The target is a DsrE family protein from Acidiferrobacter thiooxydans.

Target sequence: MPTPTFFRGKVLKAVIEVDSAAPARWNYAVAVLSNIEKAFGKNPRRYRLELVAFGPGIRMLSIWSDAHNRMALTQLAAHGLKIRACHNAMLANHLTRKDIFAFARVVPAGVLEIARKEMQGYVALKP

Starting binder: MTPDERIERILRIGNLSLEDALELRARLEDVEDDPAAREAVIREWAEEKGVSPDDAREVVRILQ

Folding the sequences together gives this model.
Amino acid sequence: MPTPTFFRGKVLKAVIEVDSAAPARWNYAVAVLSNIEKAFGKNPRRYRLELVAFGPGIRMLSIWSDAHNRMALTQLAAHGLKIRACHNAMLANHLTRKDIFAFARVVPAGVLEIARKEMQGYVALKP
Amino acid sequence: MTPDERIERILRIGNLSLEDALELRARLEDVEDDPAAREAVIREWAEEKGVSPDDAREVVRILQ
């Protein structure tokens, strides 16, 4: 699949916001990420992708989420996706580090991580 | 090297799962600017997973 004209010769930097506890919204976020990778030929030099889970969305990163979600996130991370868990959301949901996927990095505040990425030239996308 | 080829190479190293390798990457992000701390993380992770430090360094190279 050819990359859309606007993005040829560019590196896409995108941060994906997840703030819902609904698995359907998680599935859509995974699909959006997969479609971005496909549009850029799955070439990790052509994109920088980060997912930040905050608010109720922190449940997407729980080791007790369904196996399909765990598998999808593992595959995306192996393709280069960086995954961030909001610490404030963990506290609000009574989750500790051992409740969160080991491949996710905990950040103090999810919205501040999103802001930081936007200040670094990432576009924020909310599936 | 394609992302799928990276996965294939990682899965051939010892008894490592993909999640194990991705854990190492996440832990190294916290000490990115400190070579001594990075080496300590690599050795601790290698011991935890039952692989050699050289195998752990190969995982890091593959994921970079």

All structures and binding effects here are computed predictions; none has been measured.

## R25L/A26D

Problem: Binder R25 hydrogen-bonds to the backbone of target A77 and L81 and lies against K82, while binder A26 touches target F103. Is the target predicted to be bound less tightly after R25L/A26D?

Solution: Yes, far less tightly, and no reliable pose emerges. Losing the hydrogen bonds or placing a charge against an aromatic ring could be responsible. The starting design remains the parent, the best so far.

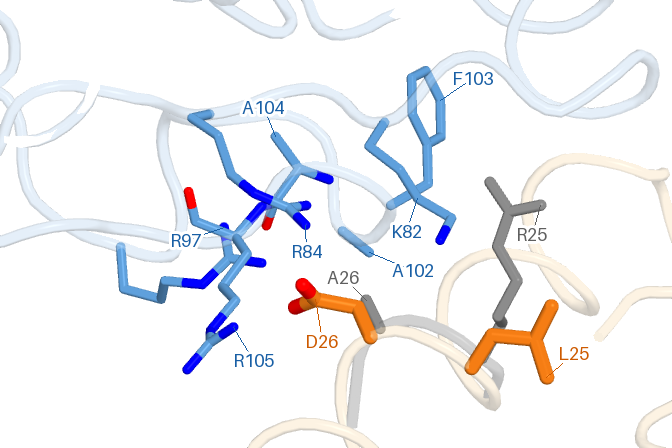
R25L/A26D on the parent's pose near target K82 and F103, with old side chains gray, new ones orange and target residues blue. Each close-up shows one of several predicted models, with close polar atoms joined by dashes; the text goes by what most predictions agree on, which may be fewer bonds.

## E23W/A26F

Problem: Binder E23 and A26 rest on target A102 and F103, respectively. Will E23W/A26F let the modelled binder engage more strongly?

Solution: No, much less strongly. The variant finds no dependable placement, perhaps because two added aromatic side chains crowd this target loop.

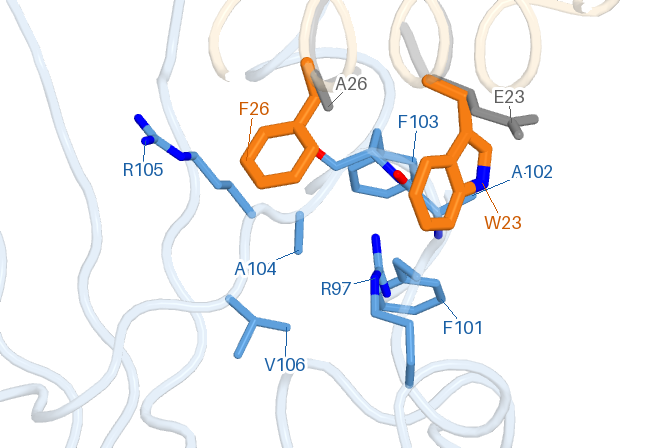
E23W/A26F on the parent's pose, by target A102 and F103.

## P3W/A26V

Problem: In the binder's first helix, P3 touches target P44 and H79; in its second, A26 meets target F103. Does P3W/A26V strengthen or weaken the predicted complex?

Solution: It strengthens it, and this variant becomes the parent. W3 adds packing on target K42 and G80, a backbone-to-backbone hydrogen bond with K42, and hydrogen bonds to Y47 and the H79 backbone. V26 extends to target A104 and R105, and binder D4 gains a salt bridge with target K42. Either swap could supply the benefit.

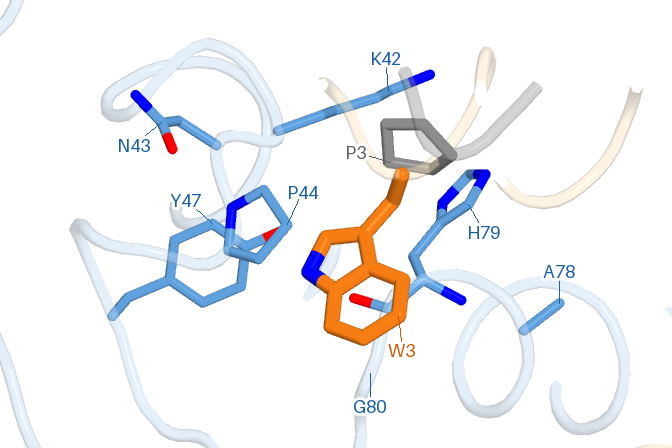
P3W among target K42, P44, Y47 and H79.

## W3D/L22E

Problem: Binder W3 lies among target K42, P44, H79 and G80, and binder L22 covers target A77, A78 and F103. Is W3D/L22E worth synthesizing for tighter binding?

Solution: No, it is predicted to bind far worse, with no trustworthy pose. Both swaps put carboxylates on largely nonpolar surfaces, where shedding water is probably costly.

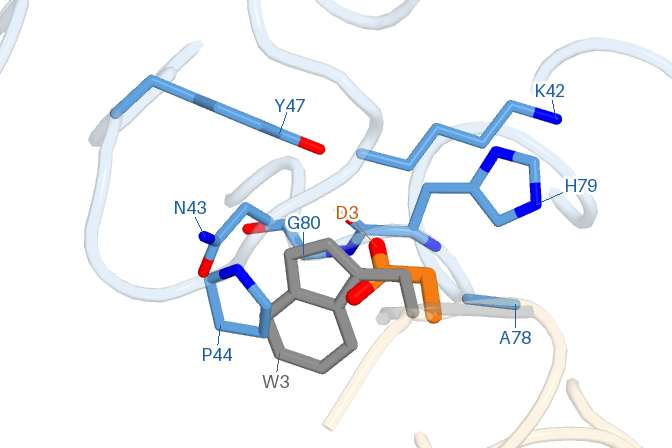
W3D on the parent's pose, by target K42, P44 and H79.

## L22A/R25L

Problem: Binder L22 sits on target A77, A78 and F103, while binder R25 bonds to the nearby target backbone. Could you say whether the binder is expected to attach better after L22A/R25L?

Solution: Yes, it attaches better in the model, so both swaps carry forward. A22 keeps the same partners, L25 settles on target A78, and binder E29 gains a salt bridge with target R105, although binder E19 loses one with target R70. A compact, nonpolar pair may fit this patch better. R25's hydrogen bonds appear dispensable, casting suspicion on A26D in the first variant.

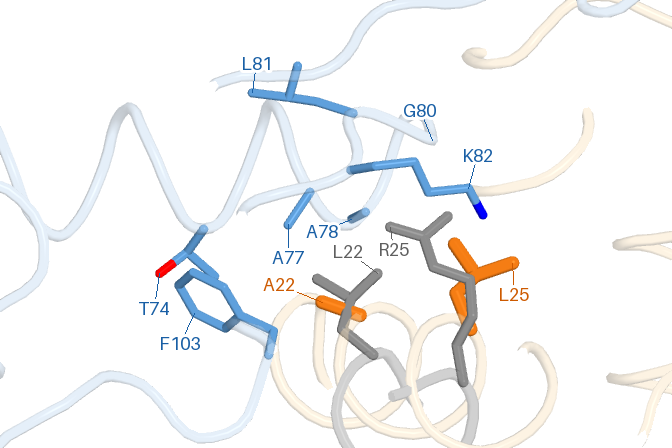
L22A/R25L facing target A77, A78 and F103.

## I7Q

Problem: Binder I7, in the first helix, leans on target A78. Will the target be held less tightly in the model after I7Q?

Solution: Yes, far less tightly. Q7 hydrogen-bonds to target H79 but leaves A78. The new bond apparently cannot repay the lost packing of a branched side chain.

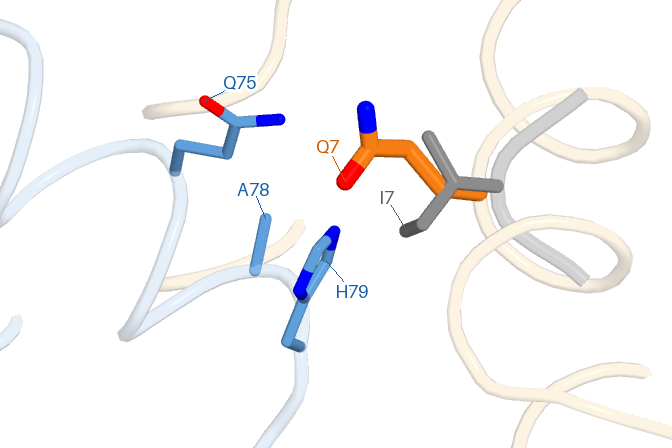
I7Q near target Q75, A78 and H79.

## L18Q/L25I

Problem: In the second helix, binder L18 contacts target Q75 and A78, and binder L25 also touches A78. Should we expect stronger engagement with L18Q/L25I?

Solution: No, the prediction is much weaker, and the binder's position becomes uncertain. Glutamine may disrupt the nonpolar cover over A78, or isoleucine may fit poorly; the pair cannot separate these possibilities.

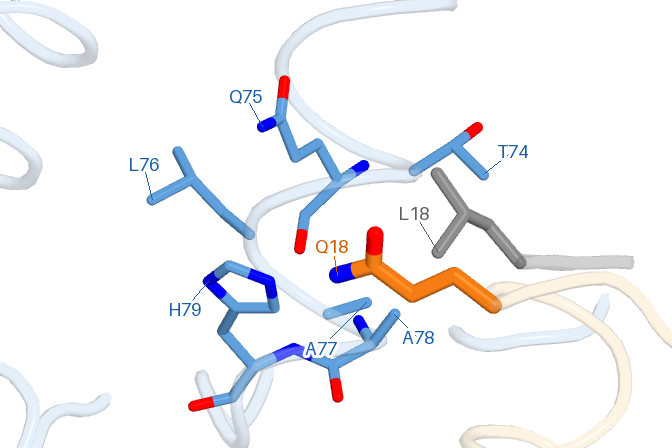
L18Q on the parent's pose, by target Q75 and A78.

## I7V

Problem: Binder I7 still rests against target A78. Does I7V, one carbon smaller, strengthen or weaken the computed complex?

Solution: It weakens it. V7 makes no consistent target contact, and binder W3 loses target P44 and its bonds to the K42 and H79 backbones. The first helix seems to settle differently.

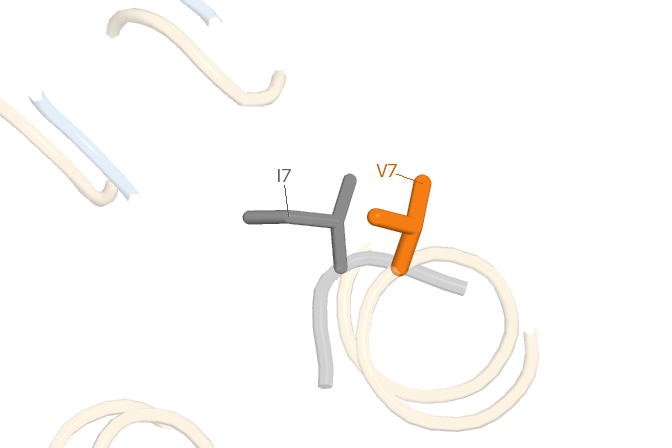
I7V, with the old binder laid onto the new pose and no target residue close enough to draw.

## W3V

Problem: Binder W3 packs against target K42, P44, H79 and G80, bonding to the K42 and H79 backbones. Do the predictions make W3V worth synthesizing for tighter binding?

Solution: Yes, it is likely worth it, and it becomes the parent. V3 gives up G80 and the bond to H79 but retains the K42 backbone bond and packing on K42, P44 and H79. The large ring seems unnecessary, though the contacts do not explain the gain.

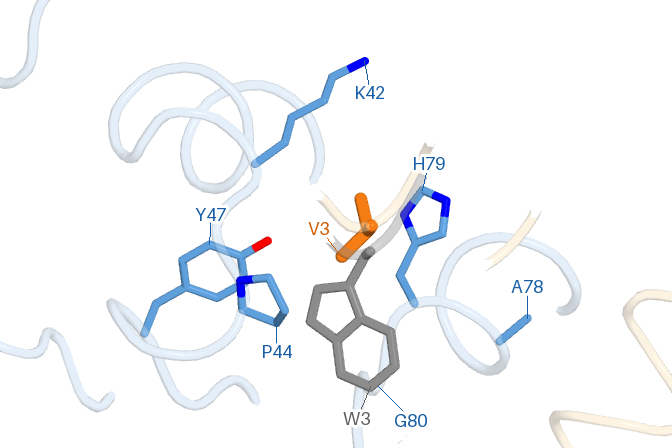
W3V beside target K42, P44 and H79.

## V3P

Problem: Binder V3 shares a backbone hydrogen bond with target K42 and touches target P44 and H79. Could you say whether the modelled binder attaches better after V3P?

Solution: No, it attaches far less well, without a credible pose. Proline lacks a backbone NH, so restoring this starting residue probably breaks the bond to K42.

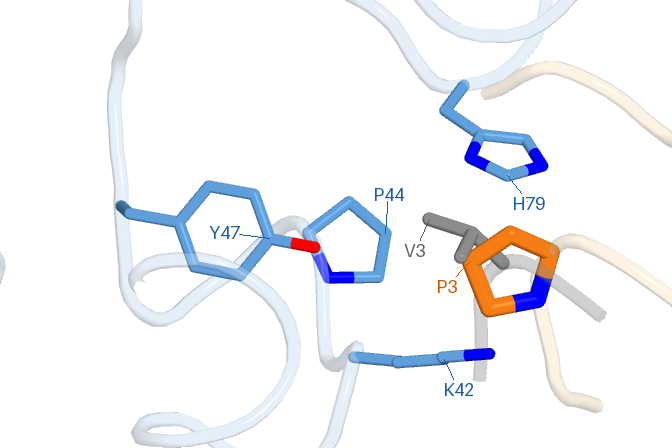
V3P near target K42, P44 and H79.

## D4N/D30P

Problem: Binder D4 and D30 form salt bridges with target K42 and R105, respectively. Is binding predicted to loosen after D4N/D30P?

Solution: Yes, greatly, and no convincing complex forms in the model. Both charge pairs are removed, and proline may also distort the second helix, so neither swap can be singled out.

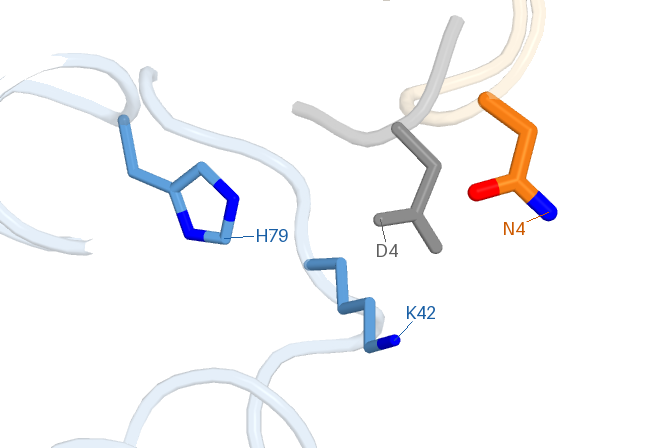
D4N on the parent's pose, by target K42 and H79.

## V26W

Problem: Binder V26 rests on target F103. Will V26W let the binder engage more strongly in the prediction?

Solution: No, much less strongly. W26 reaches target F103, A104 and R105 and bonds to R105 through the backbone, but binder E23 loses target A102 and binder I7 loses target H79. The bulk may displace the binder, which would also fit the earlier result with A26F.

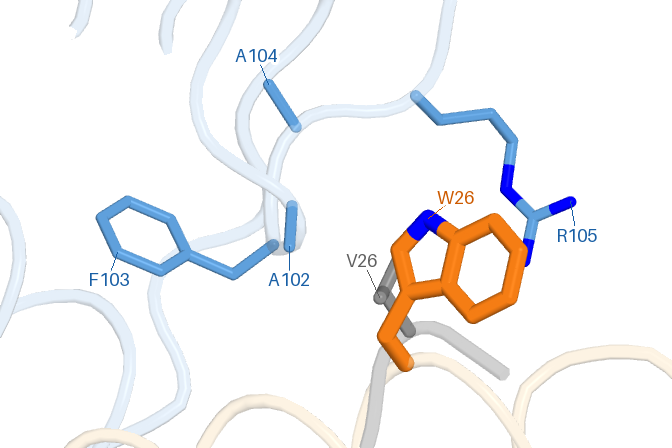
V26W against target F103, A104 and R105.

## I7T

Problem: In the current parent, binder I7 touches target A78 and H79. Does I7T strengthen or weaken the modelled complex?

Solution: It strengthens it, and T7 is carried forward. Threonine keeps A78, which glutamine and valine both lost, so that contact may matter. Why it beats isoleucine is unclear from the contacts, and the other two swaps were tested in a parent that still had W3.

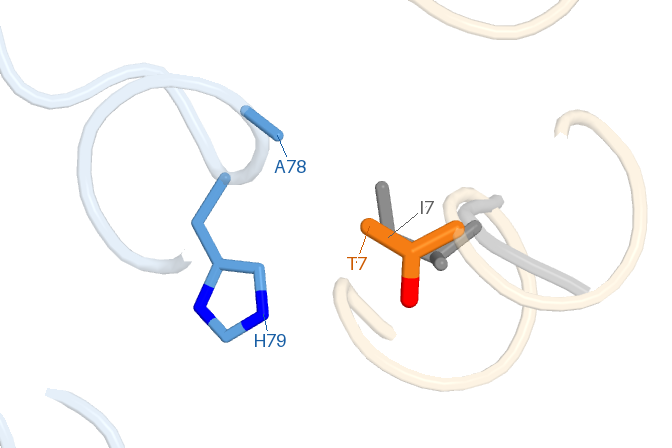
I7T beside target A78 and H79.

## E29W

Problem: Binder E29 forms salt bridges with K82, R84 and R105 on the target's strands. Is E29W worth making if we want tighter binding?

Solution: No, computed binding is far worse, and the pose is unresolved. Tryptophan likely deprives this positive cluster of its negative partner while adding bulk.

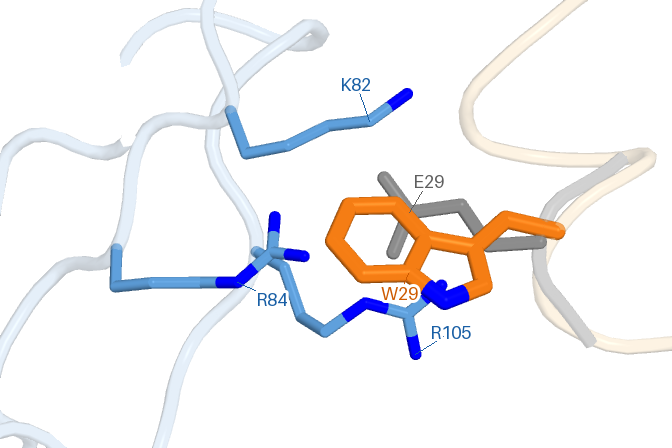
E29W on the parent's pose, by target K82, R84 and R105.

## V3H

Problem: Binder V3 nestles against target K42, P44 and H79. Could you say whether V3H is predicted to attach better?

Solution: No, it attaches far less well. H3 touches K42 and H79 and gains a backbone hydrogen bond involving H79, but loses P44 and the K42 backbone bond. Binder T2 and D4 also let go of target K42. Since the larger tryptophan was accepted here, polarity or geometry is a likelier cause than size.

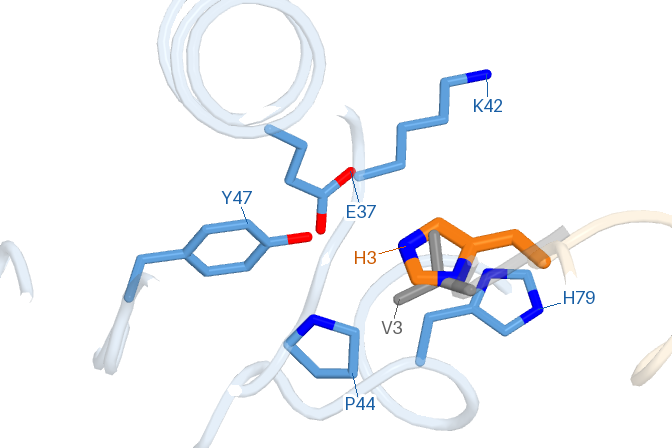
V3H near target K42, P44 and H79.

## E29K

Problem: Binder E29 pairs with target K82, R84 and R105. Is the target expected to be bound less tightly after E29K?

Solution: Yes, far less tightly, with no reliable placement. Lysine presumably turns attraction into repulsion. Together with E29W, this points to a need for negative charge here.

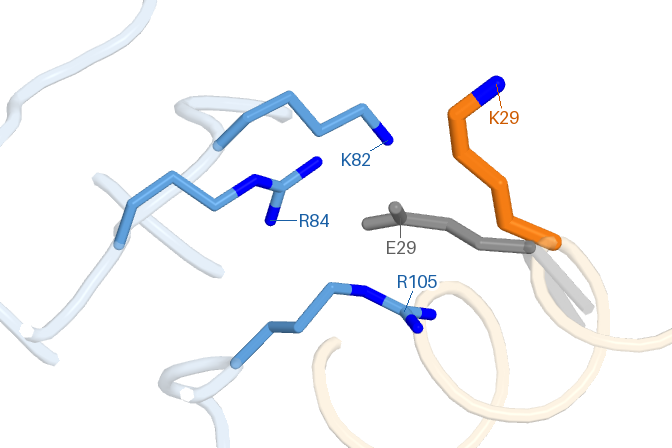
E29K on the parent's pose, facing target K82, R84 and R105.

## What this target wants

The best design carries P3V/I7T/L22A/R25L/A26V. It is predicted to bind far better than the start, with a confidently modelled interface.

Final binder: MTVDERTERILRIGNLSLEDAAELLVRLEDVEDDPAAREAVIREWAEEKGVSPDDAREVVRILQ

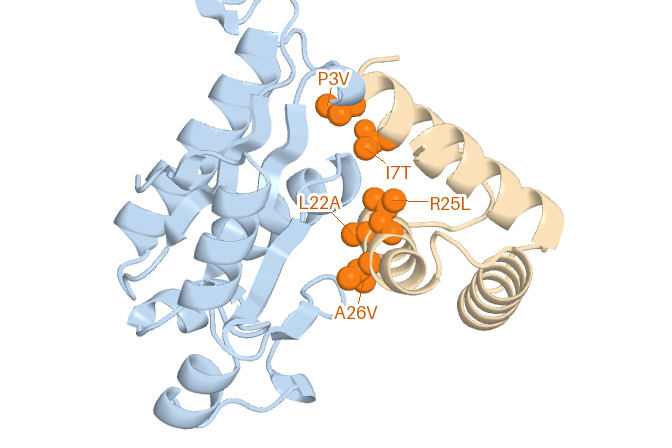
The final complex, with the target pale blue, the binder pale orange and side chains that differ from the start as orange spheres.

On the binder's first helix, the predictions favor valine at position 3, packing on target P44 and H79 and bonding to the K42 backbone, and threonine at 7, touching target A78.

On the second helix, they favor nonpolar side chains along the target surface from A77 and A78 to F103: leucine at 18, alanine at 22 and valine at 26. These preferences rest largely on paired swaps, and L25, which arrived with A22, has no steady target contact in the final model.

The target's positive residues call for acidic partners. The evidence is clearest for binder E29 against target K82, R84 and R105, while binder D4 and D30, tested only together, pair with target K42 and R105.

The predictions argue against proline or histidine at binder position 3, glutamine or valine at 7, aromatic bulk at 26, new charges on the nonpolar patches, and giving up the negative charge at 29.